# Recognizing a Helix and a Loop on Kribbella RidA

A binder for this site on the Kribbella enamine deaminase RidA (YjgF/YER057c/UK114 family) faced a mixed chemical problem. One part of the surface was helical, with small side chains set among larger aromatic, polar and charged ones. The other was a loop with exposed backbone groups. A 65-residue minibinder had to span both, balancing nonpolar contact against the cost of taking polar groups out of water.

Target sequence: MTIERTNPDGLHATPGYHHVTKVQADTMVYLAGQCPLQPSGELAEGGLEGQTEQVIRNILIALDAAGATPDDVVRTVIYVASPVREELSAVWAQLNASPLAPAFTTASTLLGVAQLGFPKQLVEIDVTAAL

Starting binder: SEDENIANFLEFIEGLNLDEKIVITKKLLANMPKNSKQHPKLRAVAEKLLAKLEKEKAEEEAAAQ

Structure prediction before any mutation:
């Protein structure tokens, strides 16, 4: 398995991710969008910060179950239900300061959205890994 | 332009706390190829900023002791 992460000349500098992730692998691992629900099904407390913490834990569990690590992640999409750009930056910083941080060196997209699927849900993250 | 890239980076981190600013600034620098001369102004700004932020953190830690 080979994962190559690059920032080619001619593209802007990035705050943690790489513009290009090139993968040669036998197995692709697709996680469902990870939501800030506890194992009980209850929404995590503590607003955006607490919900993001729960999504981090859920992603780590799902990756481990698939036999992957955060270093094996090749794509992320981060959805934040907020019209406030600074909240997007805060989520990005929280992710990059967590045990999941290696996952966000890959090709990544950070978006503000109007709504997410569960009531009062503020964050959801799509993760793809390769083995 | 590189000036826009600098402005965009500084605005991106503006609302972050000290620890968060340090983490993200370090990641910006790590993602720039060390042998490449692309983004020389942004690299210089980020290096200076990181030194300032780490000094501020050391001062905060000293004051908390």
């Amino acid at each position: 398995m080979t994962i190559e992460r690059t920032n080619p000349d001619g593209l802007h500098a990035t705050p943690g991710y790489h513009h290009v992730t090139k993968v040669q692998a036998d197995t692709m691992v697709y996680l469902a969008g990870q939501c800030p629900l506890q194992p009980s099904g209850e929404l995590a407390e503590g607003g955006l910060e607490g919900q993001t913490e729960q999504v981090i834990r859920n992603i780590l569990i799902a990756l481990d179950a698939a036999g992957a690590t955060p270093d094996d992640v090749v794509r992320t999409v981060i959805y934040v239900a907020s019209p406030v750009r600074e909240e997007l930056s805060a989520v990005w910083a929280q992710l990059n300061a967590s045990p999941l941080a290696p996952a966000f060196t890959t090709a990544s997209t950070l978006l503000g959205v109007a709504q997410l699927g569960f009531p009062k849900q503020l964050v959801e993250i799509d993760v793809t890994a390769a083995l | 332009s590189e000036d826009e890239n600098i402005a965009n980076f500084l605005e991106f981190i503006e609302g972050l706390n000290l620890d968060e600013k340090i983490v993200i600034t370090k990641k910006l620098l790590a993602n720039m190829p060390k042998n490449s001369k692309q983004h020389p102004k942004l690299r210089a700004v980020a290096e200076k900023l990181l030194a300032k932020l780490e000094k501020e953190k050391a001062e905060e830690e000293a004051a908390a002791q």

All structures and binding outcomes here were computed, and none had experimental support. In each trial a script mutated the current lead, the best binder so far, and the variant was compared with that lead.

## The first helix

The bottom line on F9R+F12L was much poorer predicted binding. The binder's Phe12 had rested against the target's Pro15, Ser89 and Trp92, while its Phe9 grazed Pro15. The variant could not be placed reliably. Losing aromatic surface was a plausible cause, though the two mutations could not be separated.

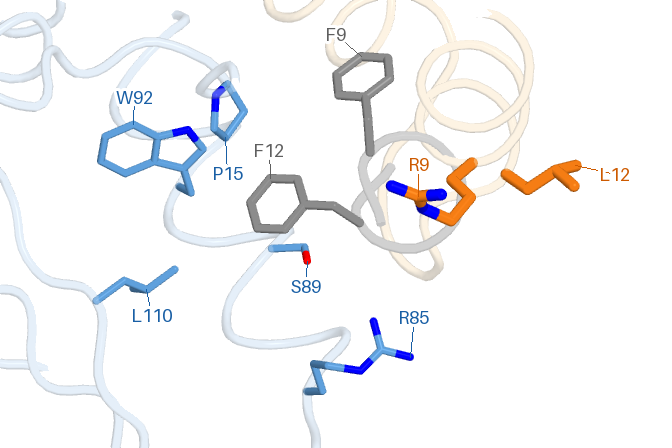
F9R+F12L is overlaid on the earlier pose, with old side chains gray, new ones orange, and target residues, including Pro15, Ser89 and Trp92, blue. In every panel, a dashed line is a polar contact in that particular model; the text counts only contacts that most of the models share.

Taken on its own, E11D appeared neutral for predicted binding. The shorter Asp11 kept the binder's salt bridge to the target's Arg85 but gave up the packing that Glu11 had supplied, suggesting that this packing mattered little. Glu11 stayed.

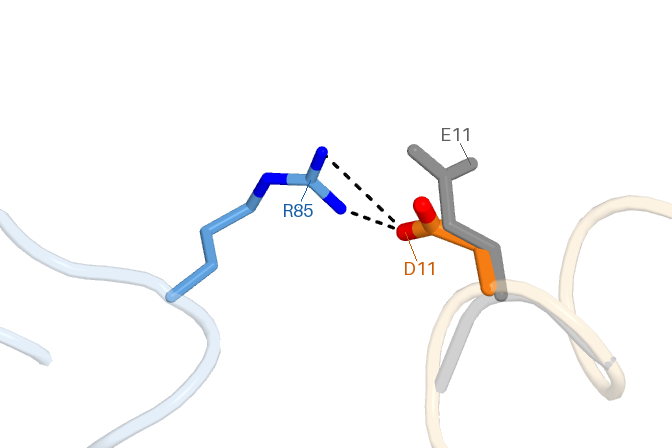
E11D is shown beside the target's Arg85.

## The second helix and the loop beyond it

The predicted outcome of V23I+I24M was a more stable complex, and the pair entered the current lead. Binder position 23 shifted its contact from the target's Asn96 to Ala97. Met24 kept Ile24's contacts with the target's Ala93 and Asn96 and also reached Pro15 and Trp92. Its long, flexible side chain probably helped bridge helix and loop, although neither mutation was tested alone.

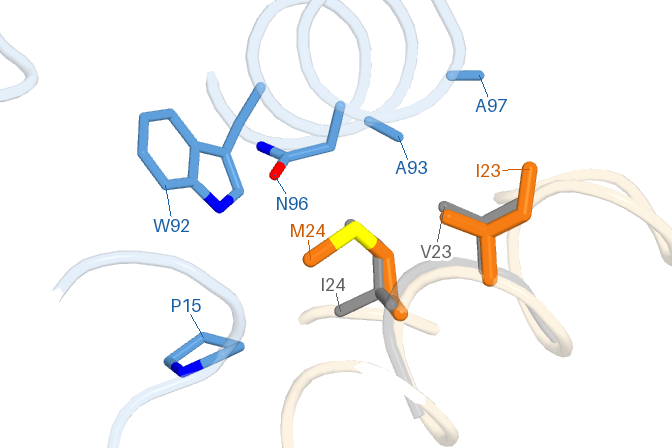
V23I+I24M is shown with the target's Pro15, Trp92, Ala93, Asn96 and Ala97.

Given F12Y+L28W, the model expected greatly diminished binding and found no dependable arrangement for the complex. The binder's Phe12 had lain against the target's Ser89 and Trp92, and its Leu28 along Ala13, Thr14 and Pro15. Both replacements were larger and may have crowded the interface.

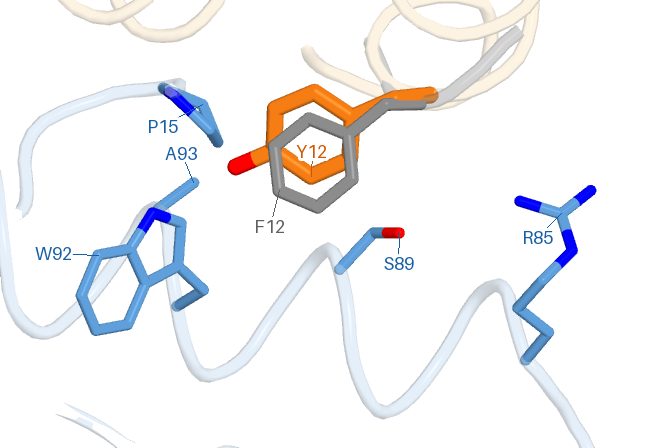
F12Y is shown among the target's Pro15, Ser89 and Trp92.

The binder carrying N35G roughly matched the current lead in predicted binding and was not kept. Neither side of the exchange, Asn35 or Gly35, gave this binder loop position a lasting contact with the target.

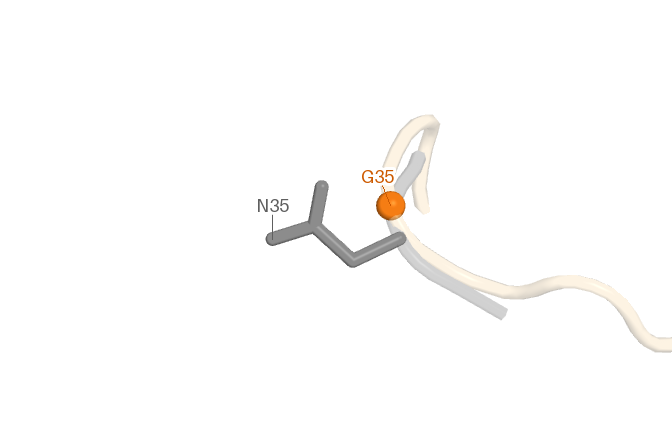
N35G is shown with no target residue near enough to draw.

The I23H+M24S variant was judged far worse in predicted binding, and its position on the target became uncertain. The binder's Ile23 had covered the target's Ala97, and serine was too short to span Pro15 to Asn96 as Met24 had. Polar replacements presumably suited this nonpolar contact poorly.

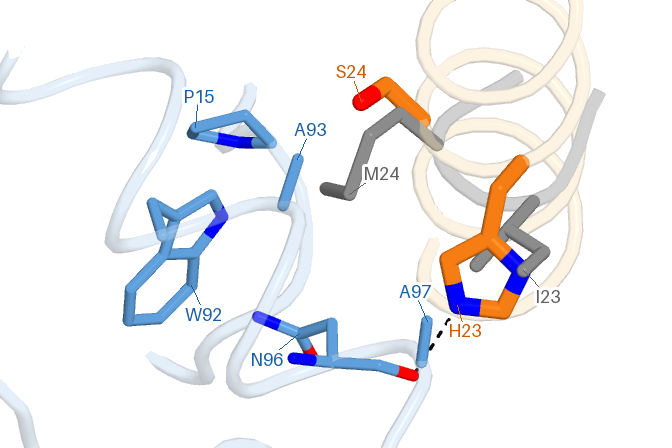
I23H+M24S is shown with the target's Pro15, Trp92, Asn96 and Ala97.

For E20Y, the bottom line was improved predicted binding, and it joined the current lead. The binder's Glu20 had touched only the target's Ala93, whereas Tyr20 spread across Ala93, Gln94 and Ala97. Small alanines leave room for a flat ring, and that coverage apparently outweighed a lost hydrogen bond from the binder's Gln38 to the target's Gly10 backbone.

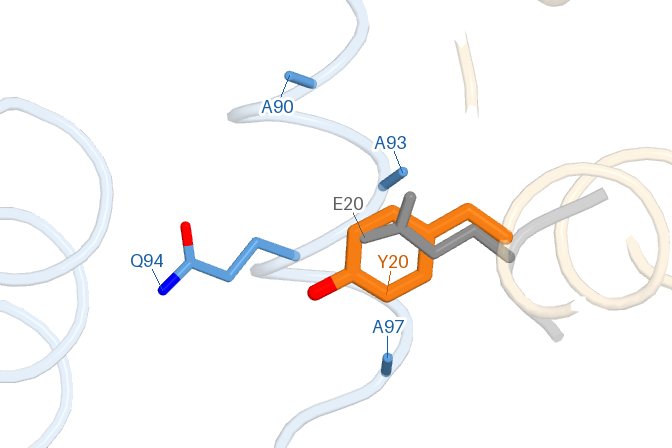
E20Y is shown against the target's Ala93, Gln94 and Ala97.

## Binder position 12 and other nonpolar contacts

Taken together, F12M+Y20K appeared to disfavor binding in the model. The binder's Met12 touched the target's Pro15 but let go of Ser89 and Trp92, and its Lys20 reached only Ala93. Among other shifts, the binder's Asn5 lost its hydrogen bond to the target's Ala13. Flexible chains seemed poor substitutes for the rings, with the blame unassigned between them.

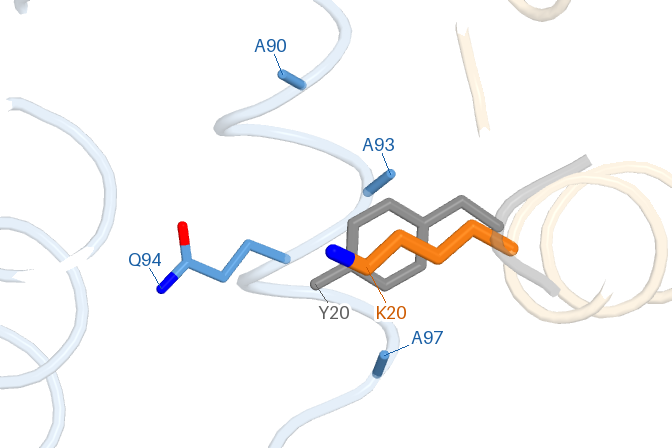
Y20K is shown near the target's Ala93, Gln94 and Ala97.

The computed outcome of F12Y+I23E was a strongly destabilized complex. The binder's Tyr12 still met the target's Ser89 and Trp92, and its Glu23 still met Ala97, so the contacts did not explain the decline. Partly burying a hydroxyl or a carboxylate may have been costly.

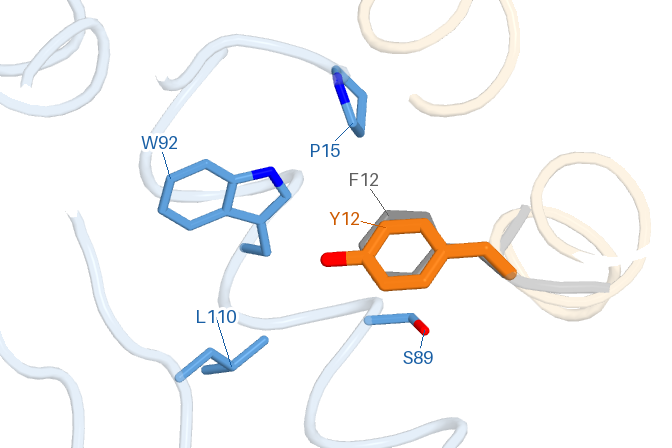
F12Y is shown with the target's Pro15, Ser89, Trp92 and Leu110.

With M32L, the model expected diminished binding. The binder's Met32 had leaned on the target's Ala13, which the branched Leu32 only brushed. Nearby, the binder's Lys27 and Leu28 lost contact with the target's Gly16 and Pro15, respectively. Despite some gains elsewhere, methionine's reach seemed to seat this region better.

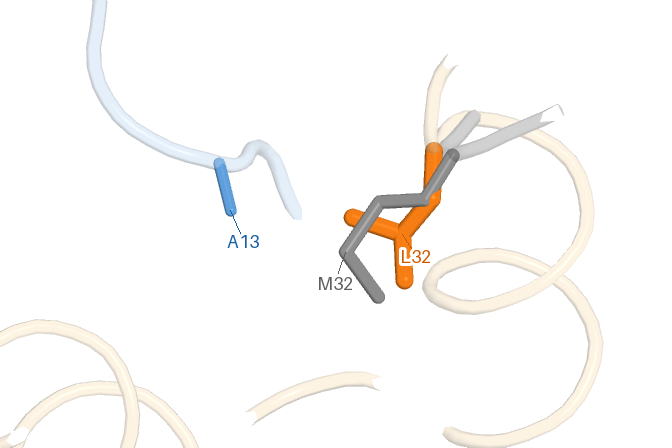
M32L is shown beside the target's Ala13.

The binder carrying F12W+Y20L fell far behind the current lead in predicted binding. Its Trp12 kept the old contacts and added a hydrogen bond to the target's Ser89, but its Met24 parted from Trp92 and its Phe9 from Pro15. Its Leu20 covered only Ala93. The larger ring may have displaced its neighbors, though the loss of Tyr20 could also have been responsible.

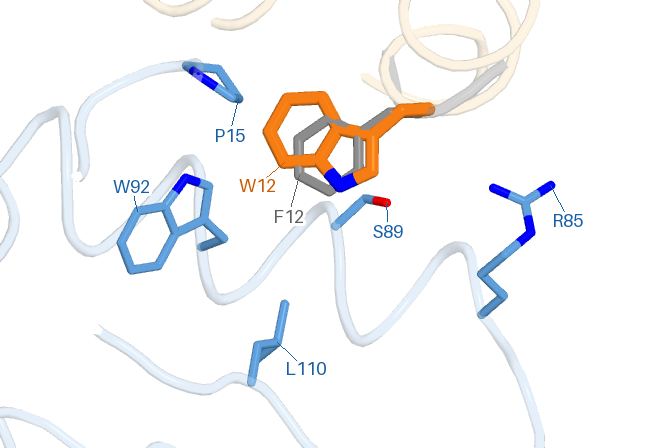
F12W is shown with the target's Pro15, Ser89, Trp92 and Leu110.

The F12V variant was judged worse in predicted binding. The binder's Val12 retained the backbone hydrogen bond to the target's Ser89 but no longer nestled against Ser89 and Trp92. This single mutation isolated the side chain's contribution, and suggested that nonpolar character was insufficient without the ring's size and shape.

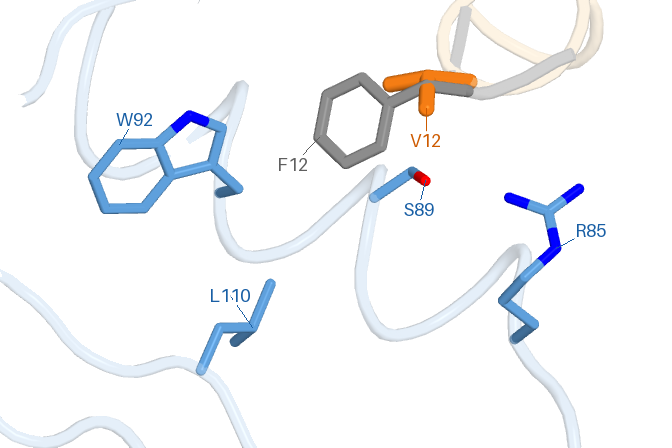
F12V is shown facing the target's Ser89, Trp92 and Leu110.

## The target's loop and the adjoining helical face

The bottom line on N5Y was poorer predicted binding. The binder's Tyr5 preserved a hydrogen bond to the target's Ala13 backbone and added contact with His12 and Ala13, while the binder's Phe9 came away from Pro15. That loss may have contributed, but the contacts offered no clear explanation.

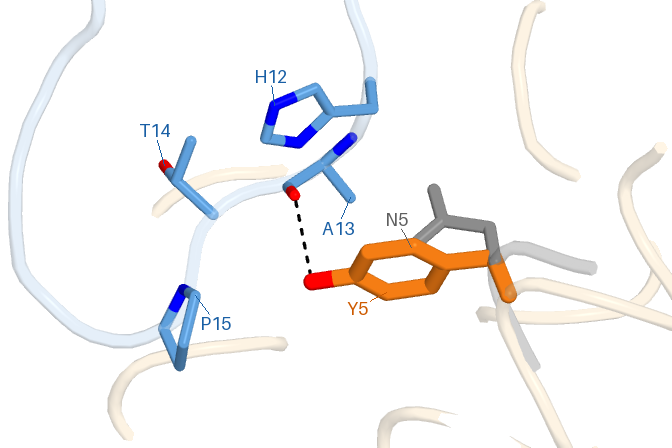
N5Y is shown beside the target's His12, Ala13, Thr14 and Pro15.

As a pair, Y20L+M24Q appeared to disfavor binding strongly, and the model could not settle on a placement. The binder lost its ring over the target's Ala93, Gln94 and Ala97. Glutamine has about the length of methionine, but its amide was probably ill suited to the target's Pro15 and Trp92.

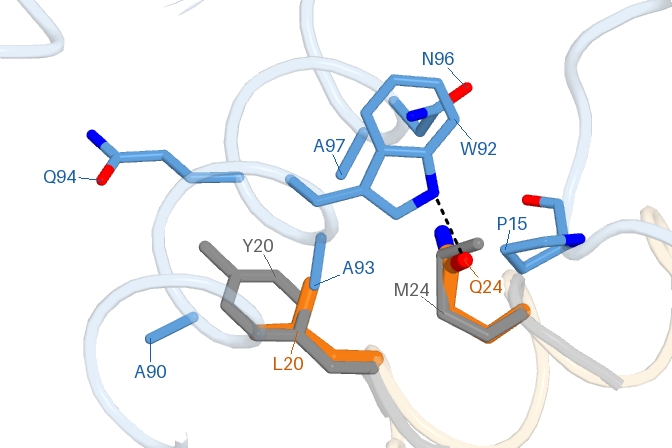
Y20L+M24Q is shown with the target's Pro15, Trp92, Ala93 and Ala97.

E11G+L28R was predicted to destabilize the complex severely, leaving no trustworthy structure. Glycine removed the binder's salt bridge to the target's Arg85 and tends to weaken helices. Arginine put a charge where the binder's Leu28 had lined the target's Ala13, Thr14 and Pro15. Either could have been damaging.

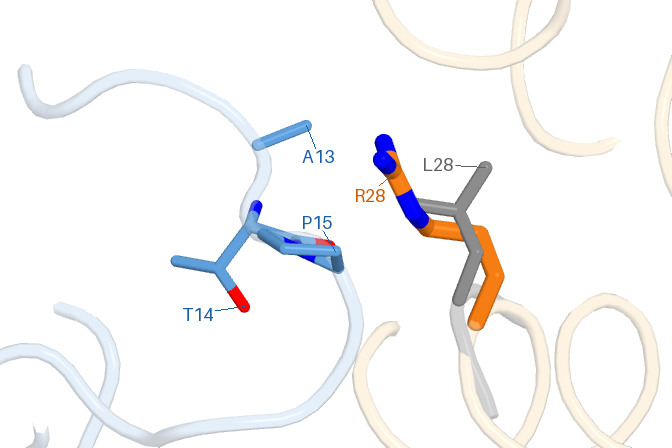
L28R is shown by the target's Ala13, Thr14 and Pro15.

Given N31A+H39K, the model expected improved binding, and both mutations were carried forward. The binder's Asn31 had hydrogen-bonded to the target's Thr14, Gly16, Tyr17 and His18. Ala31 instead sat against Gly16 and bonded through its backbone to the target's Asn7. The binder's Lys39 kept the histidine's contacts with the target's Leu11, His12 and Ala13, and added a hydrogen bond to the Asp9 backbone.

The binder's Pro33 also gained contact with the target's Asn7, while its Lys27 and Leu28 gave up some loop contacts. The pair apparently reseated the binder, more than repaying the lost hydrogen bonds.

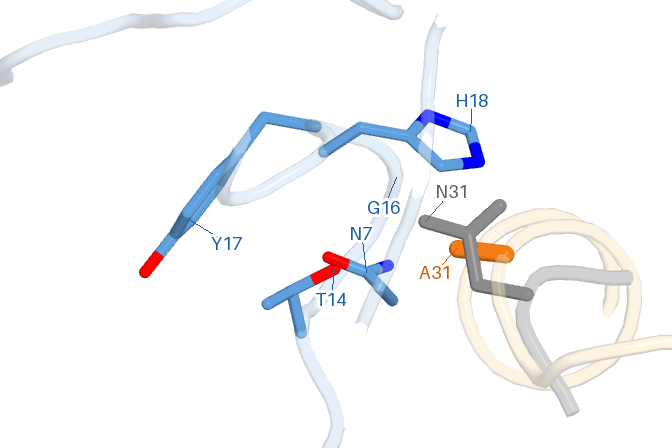
N31A is shown with the target's Asn7, Thr14, Gly16, Tyr17 and His18.

The binder carrying F9Y+F12R greatly underperformed the current lead in predicted binding. Its Tyr9 only skimmed the target's Pro15. Its Arg12 kept Pro15 and the backbone bond to Ser89 but lost the packing against Ser89 and Trp92, a setting that probably offered little to a charged group.

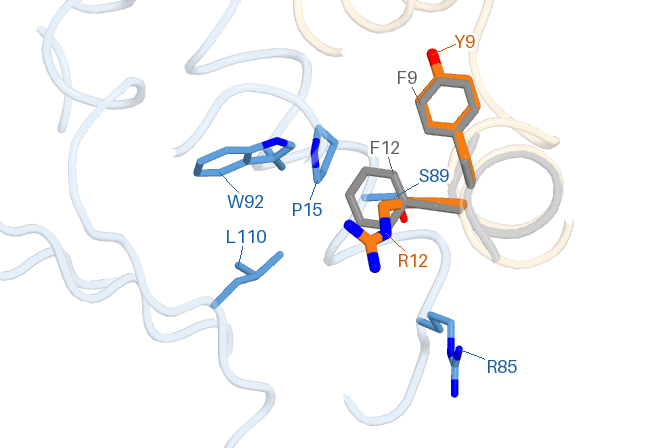
F9Y+F12R is shown with the target's Pro15, Ser89 and Trp92.

Set against the current lead, E11V+L28T was judged worse in predicted binding. The binder's Val11 could form no salt bridge with the target's Arg85, and its Thr28 traded firm contact with Ala13 for glancing contact with Thr14 through Gly16. Its Lys27 also left the target's Asn96. Lost charge pairing and reduced bulk were both plausible causes.

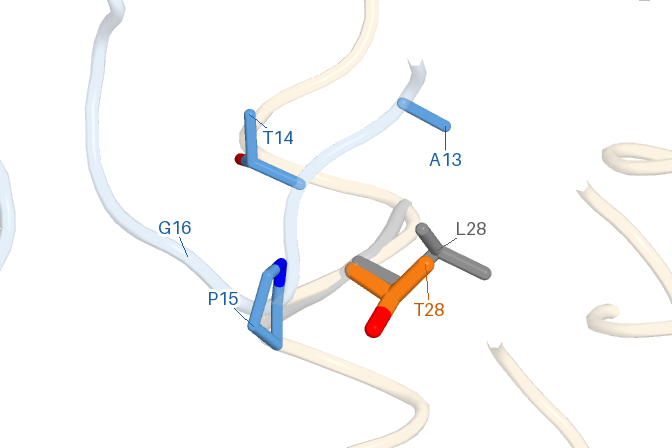
L28T is shown beside the target's Ala13, Thr14, Pro15 and Gly16.

For Q38N+L42V, the bottom line was improved predicted binding, and the variant became the current lead. The binder's Asn38 still met the target's Asp9, its Val42 still only grazed Ala13, and its Lys39 lost contact with Ala13. The contacts did not account for the gain.

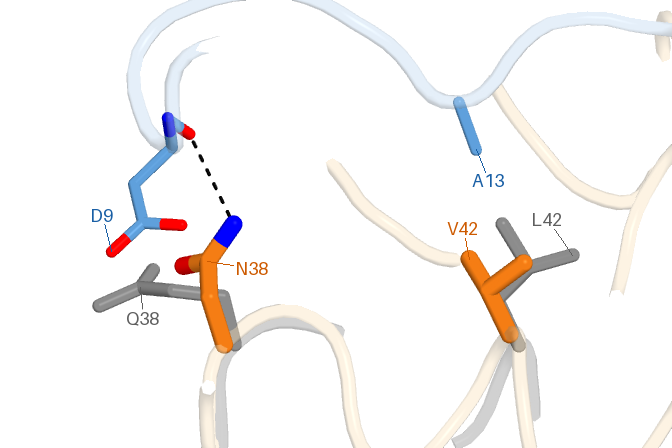
Q38N+L42V is shown with the target's Asp9 and Ala13.

## The assembled interface

The best design carried E20Y+V23I+I24M+N31A+Q38N+H39K+L42V. Its interface was modelled with confidence, and its predicted binding was far better than that of the starting binder.

Final binder: SEDENIANFLEFIEGLNLDYKIIMTKKLLAAMPKNSKNKPKVRAVAEKLLAKLEKEKAEEEAAAQ

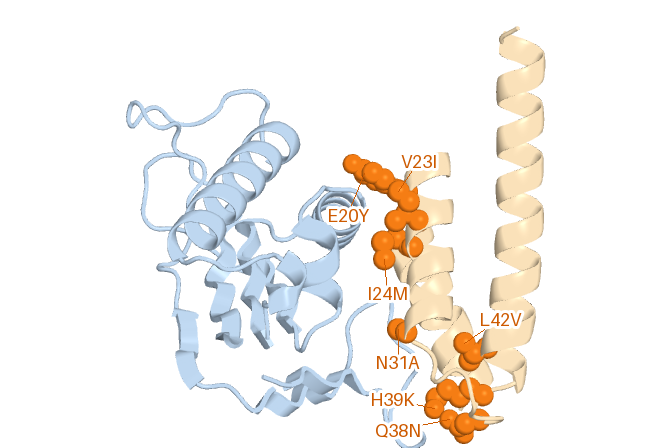
The final complex is shown with the target pale blue, the binder pale orange, and side chains that differ from the start as orange spheres.

The predictions favored a nonpolar center, with binder Phe12 and Met24 against the target's Pro15 and Trp92, and binder Tyr20 and Ile23 over the alanine-rich helical face. Around it they favored an acidic residue at binder position 11 facing the target's Arg85, along with binder Leu28 and Met32 near the target's Ala13. Along the target's loop, they preferred a compact binder Asn5 and the pairing of a small Ala31 with a long, hydrogen-bonding Lys39.

The changes to avoid were replacing binder Phe12, removing the ring at position 20, and placing polar or charged groups at positions 23, 24 or 28, although much of this evidence came from paired mutations. Extra contacts or hydrogen bonds did not by themselves secure better predicted binding.